# Reshaping an antibody against SixA

The target is SixA, a putative phosphohistidine phosphatase from Calditerrivibrio nitroreducens. The site lies mostly on helices and loops, where a heavily charged patch adjoins a more hydrophobic stretch.

Target sequence: MKVYFIRHAIAMEREEWKDDDLKRPLTKDGIKKFKSFFKKISRSLKKPDLLIASEAERSIATAKIIARIYDIDYKIDNRINPGADIMQYKLLLDEMADNNINSVAIVGHEPDLSNFISFYIAETALSLKLKKGAIVYVKDKVLYGLIQPDLI

Starting antibody variable domains: VH: EVQLVQSGAEVKKPGESLKISCKGSGYTDDDVFIGWVRQMPGKGLEWMGVIHPDESFIRYSPSFQGQVTISADKSISTAYLQWSSLKASDTAMYYCARLNGEDDPGGNVIGLAVWGKGTTVTVSS VL: QSVLTQPPSASGTPGQRVTISCSGSSSNARSILFYWYQQLPGTAPKLFIYRDDKRASGVPDRFSGSKSGTSASLAISGLRSEDEADYYCAAFHLPKFTLVFGTGTKVTVL

Computed backbone of the complex, before any changes:
Amino acid sequence: MKVYFIRHAIAMEREEWKDDDLKRPLTKDGIKKFKSFFKKISRSLKKPDLLIASEAERSIATAKIIARIYDIDYKIDNRINPGADIMQYKLLLDEMADNNINSVAIVGHEPDLSNFISFYIAETALSLKLKKGAIVYVKDKVLYGLIQPDLI
Amino acid sequence: EVQLVQSGAEVKKPGESLKISCKGSGYTDDDVFIGWVRQMPGKGLEWMGVIHPDESFIRYSPSFQGQVTISADKSISTAYLQWSSLKASDTAMYYCARLNGEDDPGGNVIGLAVWGKGTTVTVSS
Amino acid sequence: QSVLTQPPSASGTPGQRVTISCSGSSSNARSILFYWYQQLPGTAPKLFIYRDDKRASGVPDRFSGSKSGTSASLAISGLRSEDEADYYCAAFHLPKFTLVFGTGTKVTVL
């Protein structure tokens, strides 16, 4: 199974946001930067069968950008909400495998993504740095790429 | 260079509230983890928990879950440790530490690379 | 509730080798990373060894860490009077994103 692990785009500073953290939005600049970055990547990175966001607005808004570029739908799953542990991610991916999903994109949060990716491909902590908007491409538990917005 | 400056010593009575602070400087990115460590007089180190202010991520040690509140204000680079009702057994040194420093920069490990000097909390009647 | 057990004390004369053990009960050795901290009297701890066997910046080469299964060891070769301190191991548990400190070892230089 192919998995794209995606950290949400640049969000508003937490201290500037006066409401529920799950409602904290992306910045306008963050949206523009992620659109530009992902359009370049989508020329080589094929669309997934399934696109999943957390309940956090910053994840949903990032997924909406991806969904528009690929012309696909997205789903929300609270197992990848901010603060998710390895077991929650594992249960989600096991469910996708059991339903014969060949590829899935997951828009999640740090450190949850780095923690799960390390467990998934190595069963040990890896020295990973995932900037906002970063994409990690894994196929059959093998790392194929880590793509950062500021590298392109 | 990353530095952590902790608030001054506290002398309190049982039942009082307390909020101590850990102010950081020299951060090079938004992925900052601040952990808290207790050391009771003459005893060893105890892990309390960690916060990532930008991602609103908090993890408590099981021994401290529900006993303290870890919080932060990213705009002033400050993490907090808070009690709603102090006990005499809370008398200790409290250290803050940054996890993802130069020596252990990964976003998914706890290296405690940079330490504050500690805040002494004394709780007596 | 996991506990990392260390000997309460270790001693040596200048120039000797001192070894400190750190024993745990964790079930998955691959998901555990060991760290070592030196605490001089009256000061904050300092990171000495990270990720089992890597020395932190500025730590002398005479300090070395190793891992065997769910246990770790810190060795101090060429013991010096300035090494007299408390030493703590810690284990990072990847699945739970948490740390557990060892019970601590007081090293005395005779």

All structures and binding outcomes here are computer predictions, not measurements. Numbering is sequential along each chain. Each candidate is built from, and compared with, the best design so far, called the parent.

## Heavy-chain Asp31Phe and light-chain Arg30Lys

Predicted affinity falls sharply with these changes. In the parent, Asp31 forms salt bridges with target Arg7 and Lys129, which phenylalanine cannot do, while Arg30 pairs with target Glu123. Losing the acid is a plausible cause, but the candidate has no reliable pose to inspect.

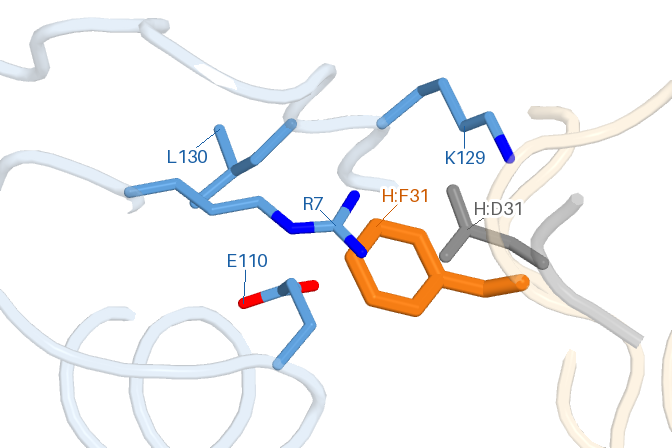
Heavy-chain Asp31Phe laid onto the parent's pose near target Arg7 and Lys129, with the old side chain gray, the new orange and target residues blue. These views use one predicted model apiece and draw its polar contacts as dashes; only those that persist from model to model count as bonds in the text.

## Heavy-chain Asp30Asn and light-chain Phe97Leu

This pair greatly reduces predicted binding. Asparagine removes the charge that pairs with target Lys132, and leucine replaces a ring resting against target Pro111. Either loss could matter; the modelled complex is too uncertain to say.

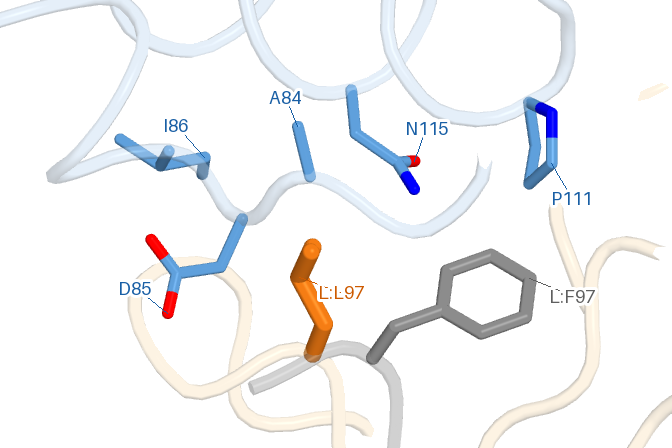
Light-chain Phe97Leu near target Ile86, Pro111 and Asn115.

## Light-chain Arg30Lys and Leu94Asn

These changes are predicted to destabilize the complex severely, and leave no trustworthy pose. The parent's Leu94 nestles against target Asn115, Phe119, Thr124 and Ala125. Polar asparagine probably suits that partly greasy surface poorly, though Arg30Lys may also contribute.

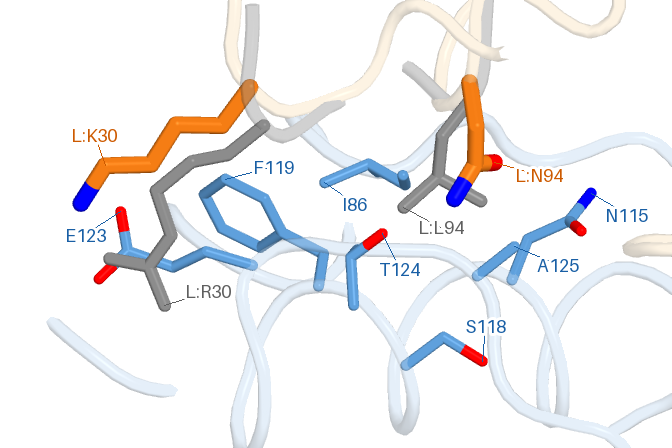
Light-chain Leu94Asn and Arg30Lys near target Phe119, Glu123 and Thr124.

## Heavy-chain Asp54His and Phe57Tyr

Predicted affinity drops steeply. Asp54 sits near the like charge of target Glu13, but also makes a salt bridge to Lys132 that histidine would probably forfeit. Tyrosine adds a hydroxyl to a ring lying on target Gly83 and Pro111. Neither new side chain can be placed with confidence.

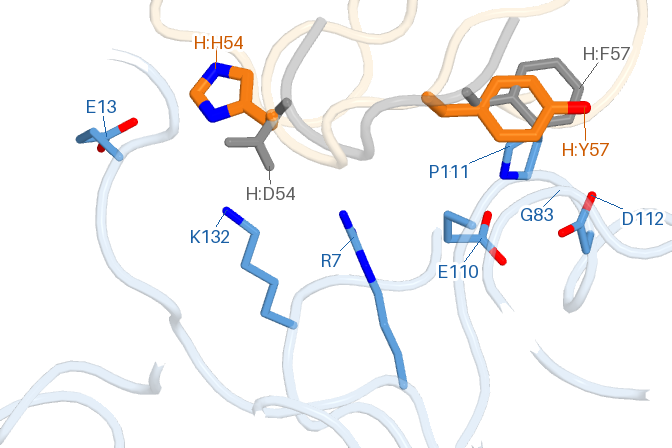
Heavy-chain Asp54His and Phe57Tyr near target Glu13, Pro111 and Lys132.

## Heavy-chain Ser56Leu and light-chain Pro95Val

Predicted binding is improved, and both changes carry forward. Leu56 trades serine's hydrogen bond to target Asp21 for packing against Arg14 and Asp21. Val95 reaches target Phe119, whereas proline only grazed the surface. Added packing may explain the gain, along with a new salt bridge from heavy-chain Asp54 to target Arg7.

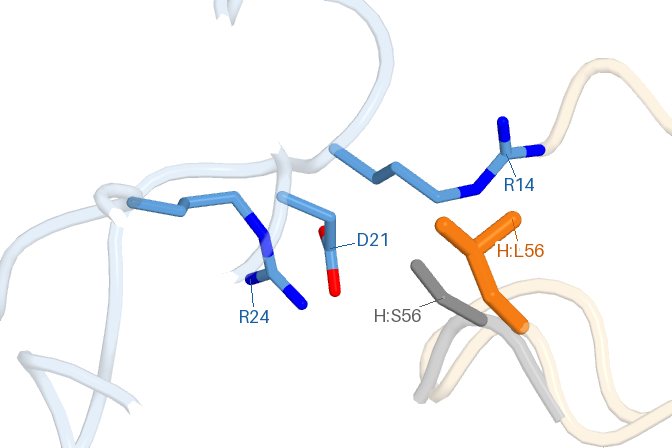
Heavy-chain Ser56Leu near target Arg14, Asp21 and Arg24.

## Heavy-chain His52Tyr and light-chain Leu33Ile

Predicted affinity rises, making this candidate the parent. Tyr52 keeps histidine's contact with target Pro111 and extends to Glu110, while Ile33 meets target Ala125 as leucine did. The larger ring is a tempting explanation, but neither change is tested alone.

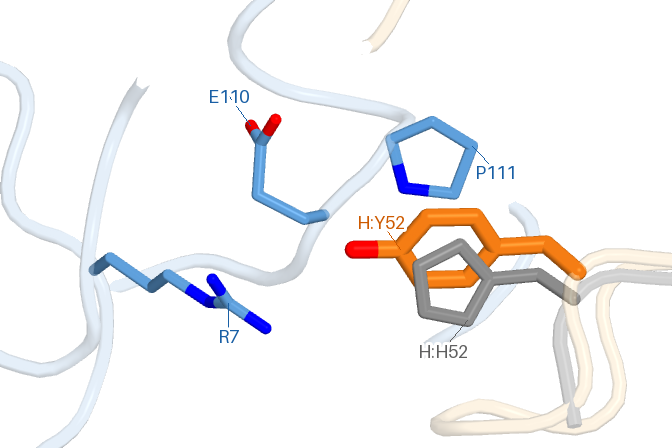
Heavy-chain His52Tyr near target Arg7, Glu110 and Pro111.

## Light-chain Ser31Tyr and Leu94Met

Together these reduce predicted binding. Tyr31 leans on target Phe119 but loses serine's backbone hydrogen bond with Glu123. Met94 gains a backbone hydrogen bond to target Asn115 and gives up Ala125. Light-chain Val95 also leaves target Phe119, so the new packing may merely replace the old.

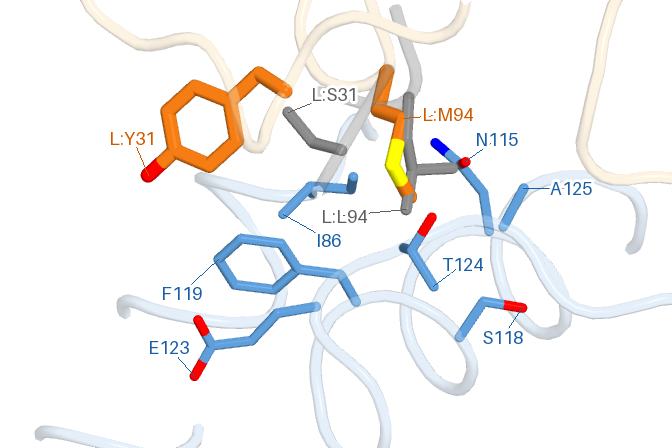
Light-chain Leu94Met and Ser31Tyr near target Asn115, Phe119 and Glu123.

## Heavy-chain Leu56Ser and Val109Thr

Predicted affinity falls. Restoring serine gives up the packing against target Arg14, while heavy-chain position 109 stays marginal to the interface. Heavy-chain Asp29 and Asp31 also each lose a salt bridge. The result fits a useful role for Leu56 without isolating it.

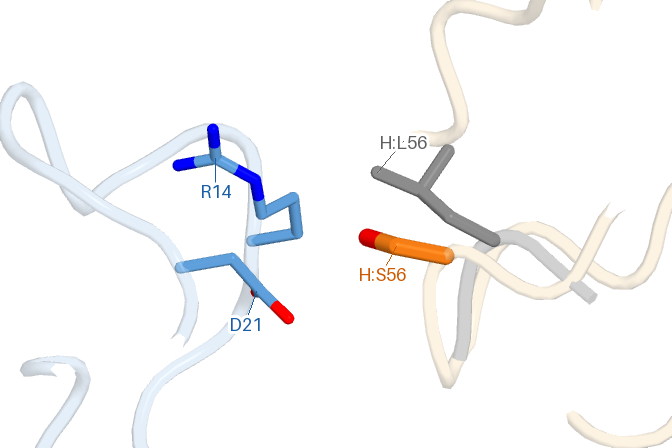
Heavy-chain Leu56Ser near target Arg14 and Asp21.

## Light-chain Ser31Tyr and Arg51His

Predicted binding is essentially unchanged, so the parent stays. Tyr31 again meets target Phe119. His51 replaces arginine's hydrogen bond to the target Ala125 backbone with packing there and a hydrogen bond to Thr124. Salt bridges lost at heavy-chain Asp30 and Asp31 may offset these gains.

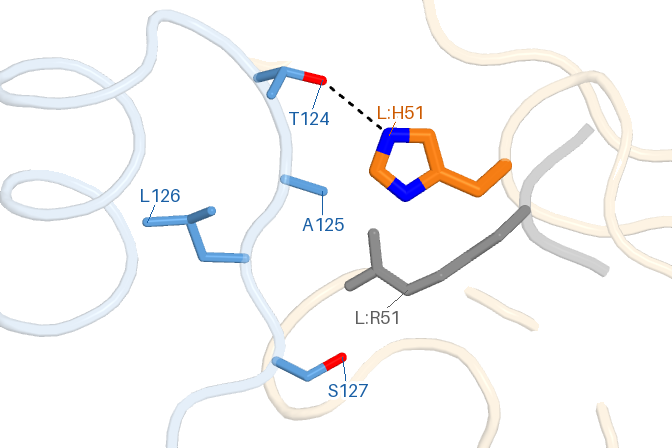
Light-chain Arg51His near target Thr124, Ala125 and Leu126.

## Heavy-chain Phe57Tyr and Asn108Asp

This pair is predicted to destabilize the complex greatly. Asn108 hydrogen-bonds to target Ser118 and the backbone of Ser114 and Leu126, whereas aspartate only brushes Ser127. Aspartate cannot donate hydrogen bonds as an amide does, which may explain the loss. Tyr57 still covers target Pro111, but could share the blame.

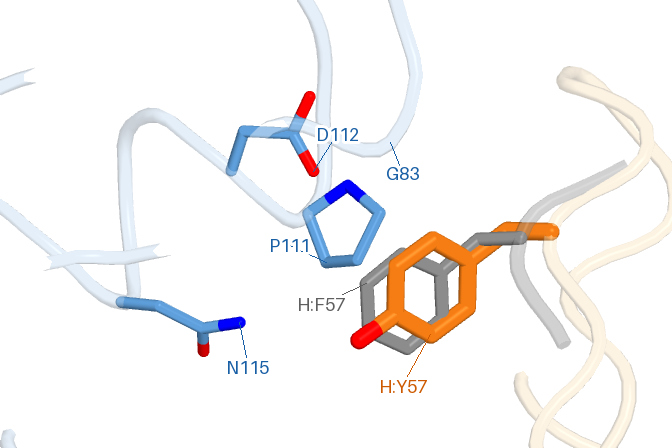
Heavy-chain Phe57Tyr near target Gly83 and Pro111.

## Light-chain Ser31Arg and Leu94Gln

A large fall in predicted affinity follows. Arg31 reaches target Phe119 and the Ala122 backbone. Gln94 hydrogen-bonds to target Ser118 but abandons leucine's packing against Ile86, Phe119 and Thr124. The new polar contacts apparently cannot replace that coverage.

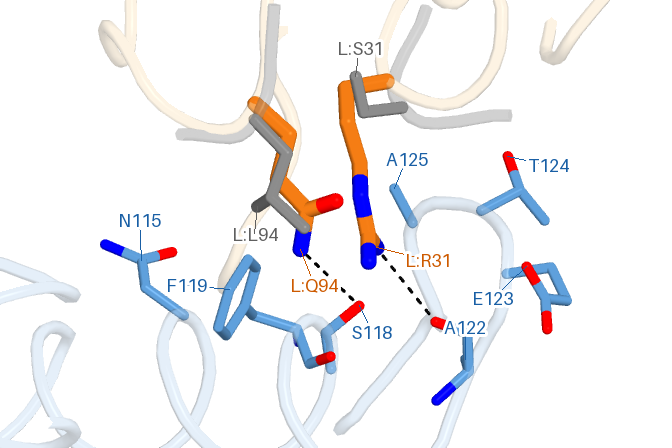
Light-chain Leu94Gln and Ser31Arg near target Ser118, Phe119 and Ala122.

## Heavy-chain Glu55Asp and light-chain Leu94Val

Shortening both side chains reduces predicted binding. Asp55 keeps the salt bridge to target Arg58, but loses the hydrogen bond to His8 and remains near acidic Asp21. Val94 retains target Thr124 and Ala125 while losing Ile86, Ser118 and Phe119. Reach seems to matter at one or both positions.

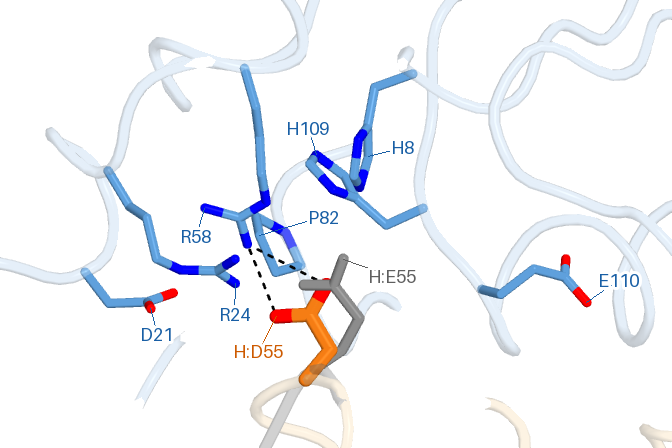
Heavy-chain Glu55Asp near target His8, Asp21 and Arg58.

## Heavy-chain Val109Leu and light-chain Phe92Val, Leu94Ile and Val95Pro

Predicted binding is much reduced. Val92 loses phenylalanine's contact with target Ala125, and Ile94 keeps only target Thr124 from leucine's broad footprint. Leu109 reaches target Pro111, and Pro95 touches target Ile86 and Phe119, but these contacts apparently fail to compensate.

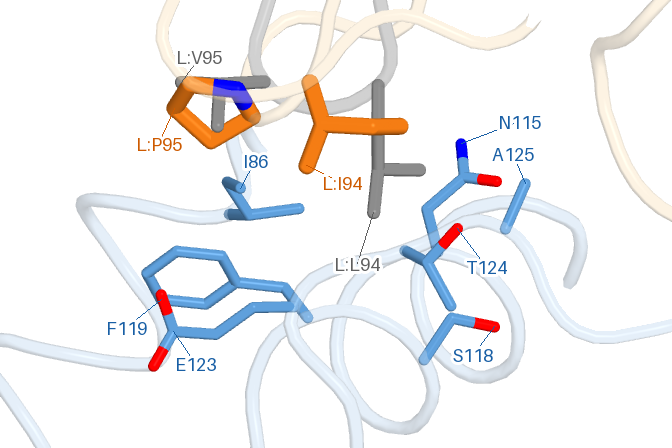
Light-chain Leu94Ile and Val95Pro near target Ile86, Phe119 and Thr124.

## Heavy-chain Glu55Thr and Phe57Tyr

Predicted affinity falls far below the parent's, and no dependable pose emerges. Short, neutral threonine cannot reproduce Glu55's salt bridge to target Arg58 and may miss His8. Tyrosine's effect beside target Pro111 cannot be separated out.

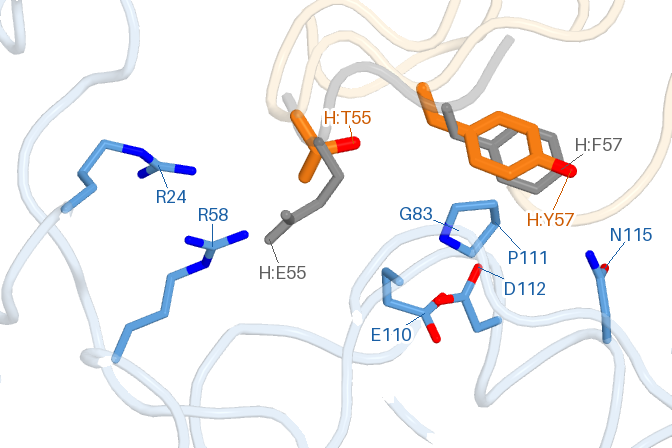
Heavy-chain Glu55Thr and Phe57Tyr near target Arg58, Gly83 and Pro111.

## Heavy-chain Leu99Asn and light-chain Ser31Tyr, Arg51His and Leu94Met

This combination is predicted to stabilize the complex, and all four changes are kept. Tyr31 and His51 exchange hydrogen bonds to the target backbone for packing, the former on target Phe119 and the latter on Ala125 and Leu126. Met94 preserves contact with target Ile86, Phe119 and Thr124 and adds a backbone hydrogen bond to Asn115.

Neither leucine nor asparagine at heavy-chain position 99 steadily touches the target. Since the light-chain changes brought no gain in earlier pairs, they may work jointly, or Asn99 may act indirectly. The contacts do not settle it.

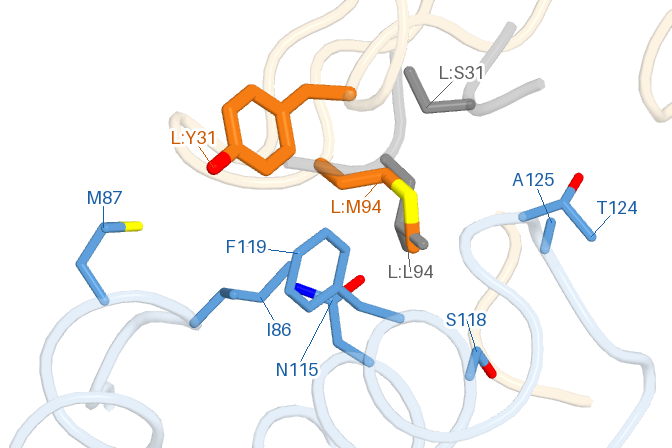
Light-chain Leu94Met and Ser31Tyr near target Ile86, Asn115 and Phe119.

## The resulting design

That last candidate is the overall best, with predicted binding greatly improved over the start. It carries heavy-chain His52Tyr, Ser56Leu and Leu99Asn, and light-chain Ser31Tyr, Leu33Ile, Arg51His, Leu94Met and Pro95Val.

Final sequence: VH: EVQLVQSGAEVKKPGESLKISCKGSGYTDDDVFIGWVRQMPGKGLEWMGVIYPDELFIRYSPSFQGQVTISADKSISTAYLQWSSLKASDTAMYYCARNNGEDDPGGNVIGLAVWGKGTTVTVSS VL: QSVLTQPPSASGTPGQRVTISCSGSSSNARYIIFYWYQQLPGTAPKLFIYHDDKRASGVPDRFSGSKSGTSASLAISGLRSEDEADYYCAAFHMVKFTLVFGTGTKVTVL

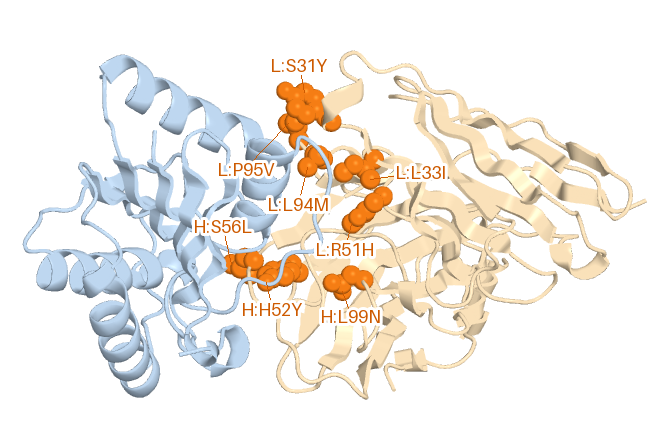
The final complex, with the target pale blue, the binder pale orange and side chains that differ from the start as orange spheres.

## What SixA wants from a binder

Because changes always came in groups, preferences at single positions are inferences. On the heavy chain, the predictions favor acids at 29, 30, 31, 54 and 55, facing target Arg7, Arg24, Arg58, Lys129 and Lys132. They also favor heavy-chain Tyr52 and Phe57 around target Pro111, and heavy-chain Leu56 against target Arg14.

On the light chain, they favor nonpolar or ring-bearing side chains at 31, 33, 51, 94 and 95, in combination, covering target Ile86, Met87, Phe119 and the loop around Ala125. Light-chain position 94 appears to need the hydrophobic reach of leucine or, in suitable company, methionine.

The predictions argue against removing the heavy-chain acids or putting polar or beta-branched residues at light-chain 94. Heavy-chain Phe57Tyr and Asn108Asp and light-chain Arg30Lys also warrant caution, since they appear only in candidates with much weaker predicted binding.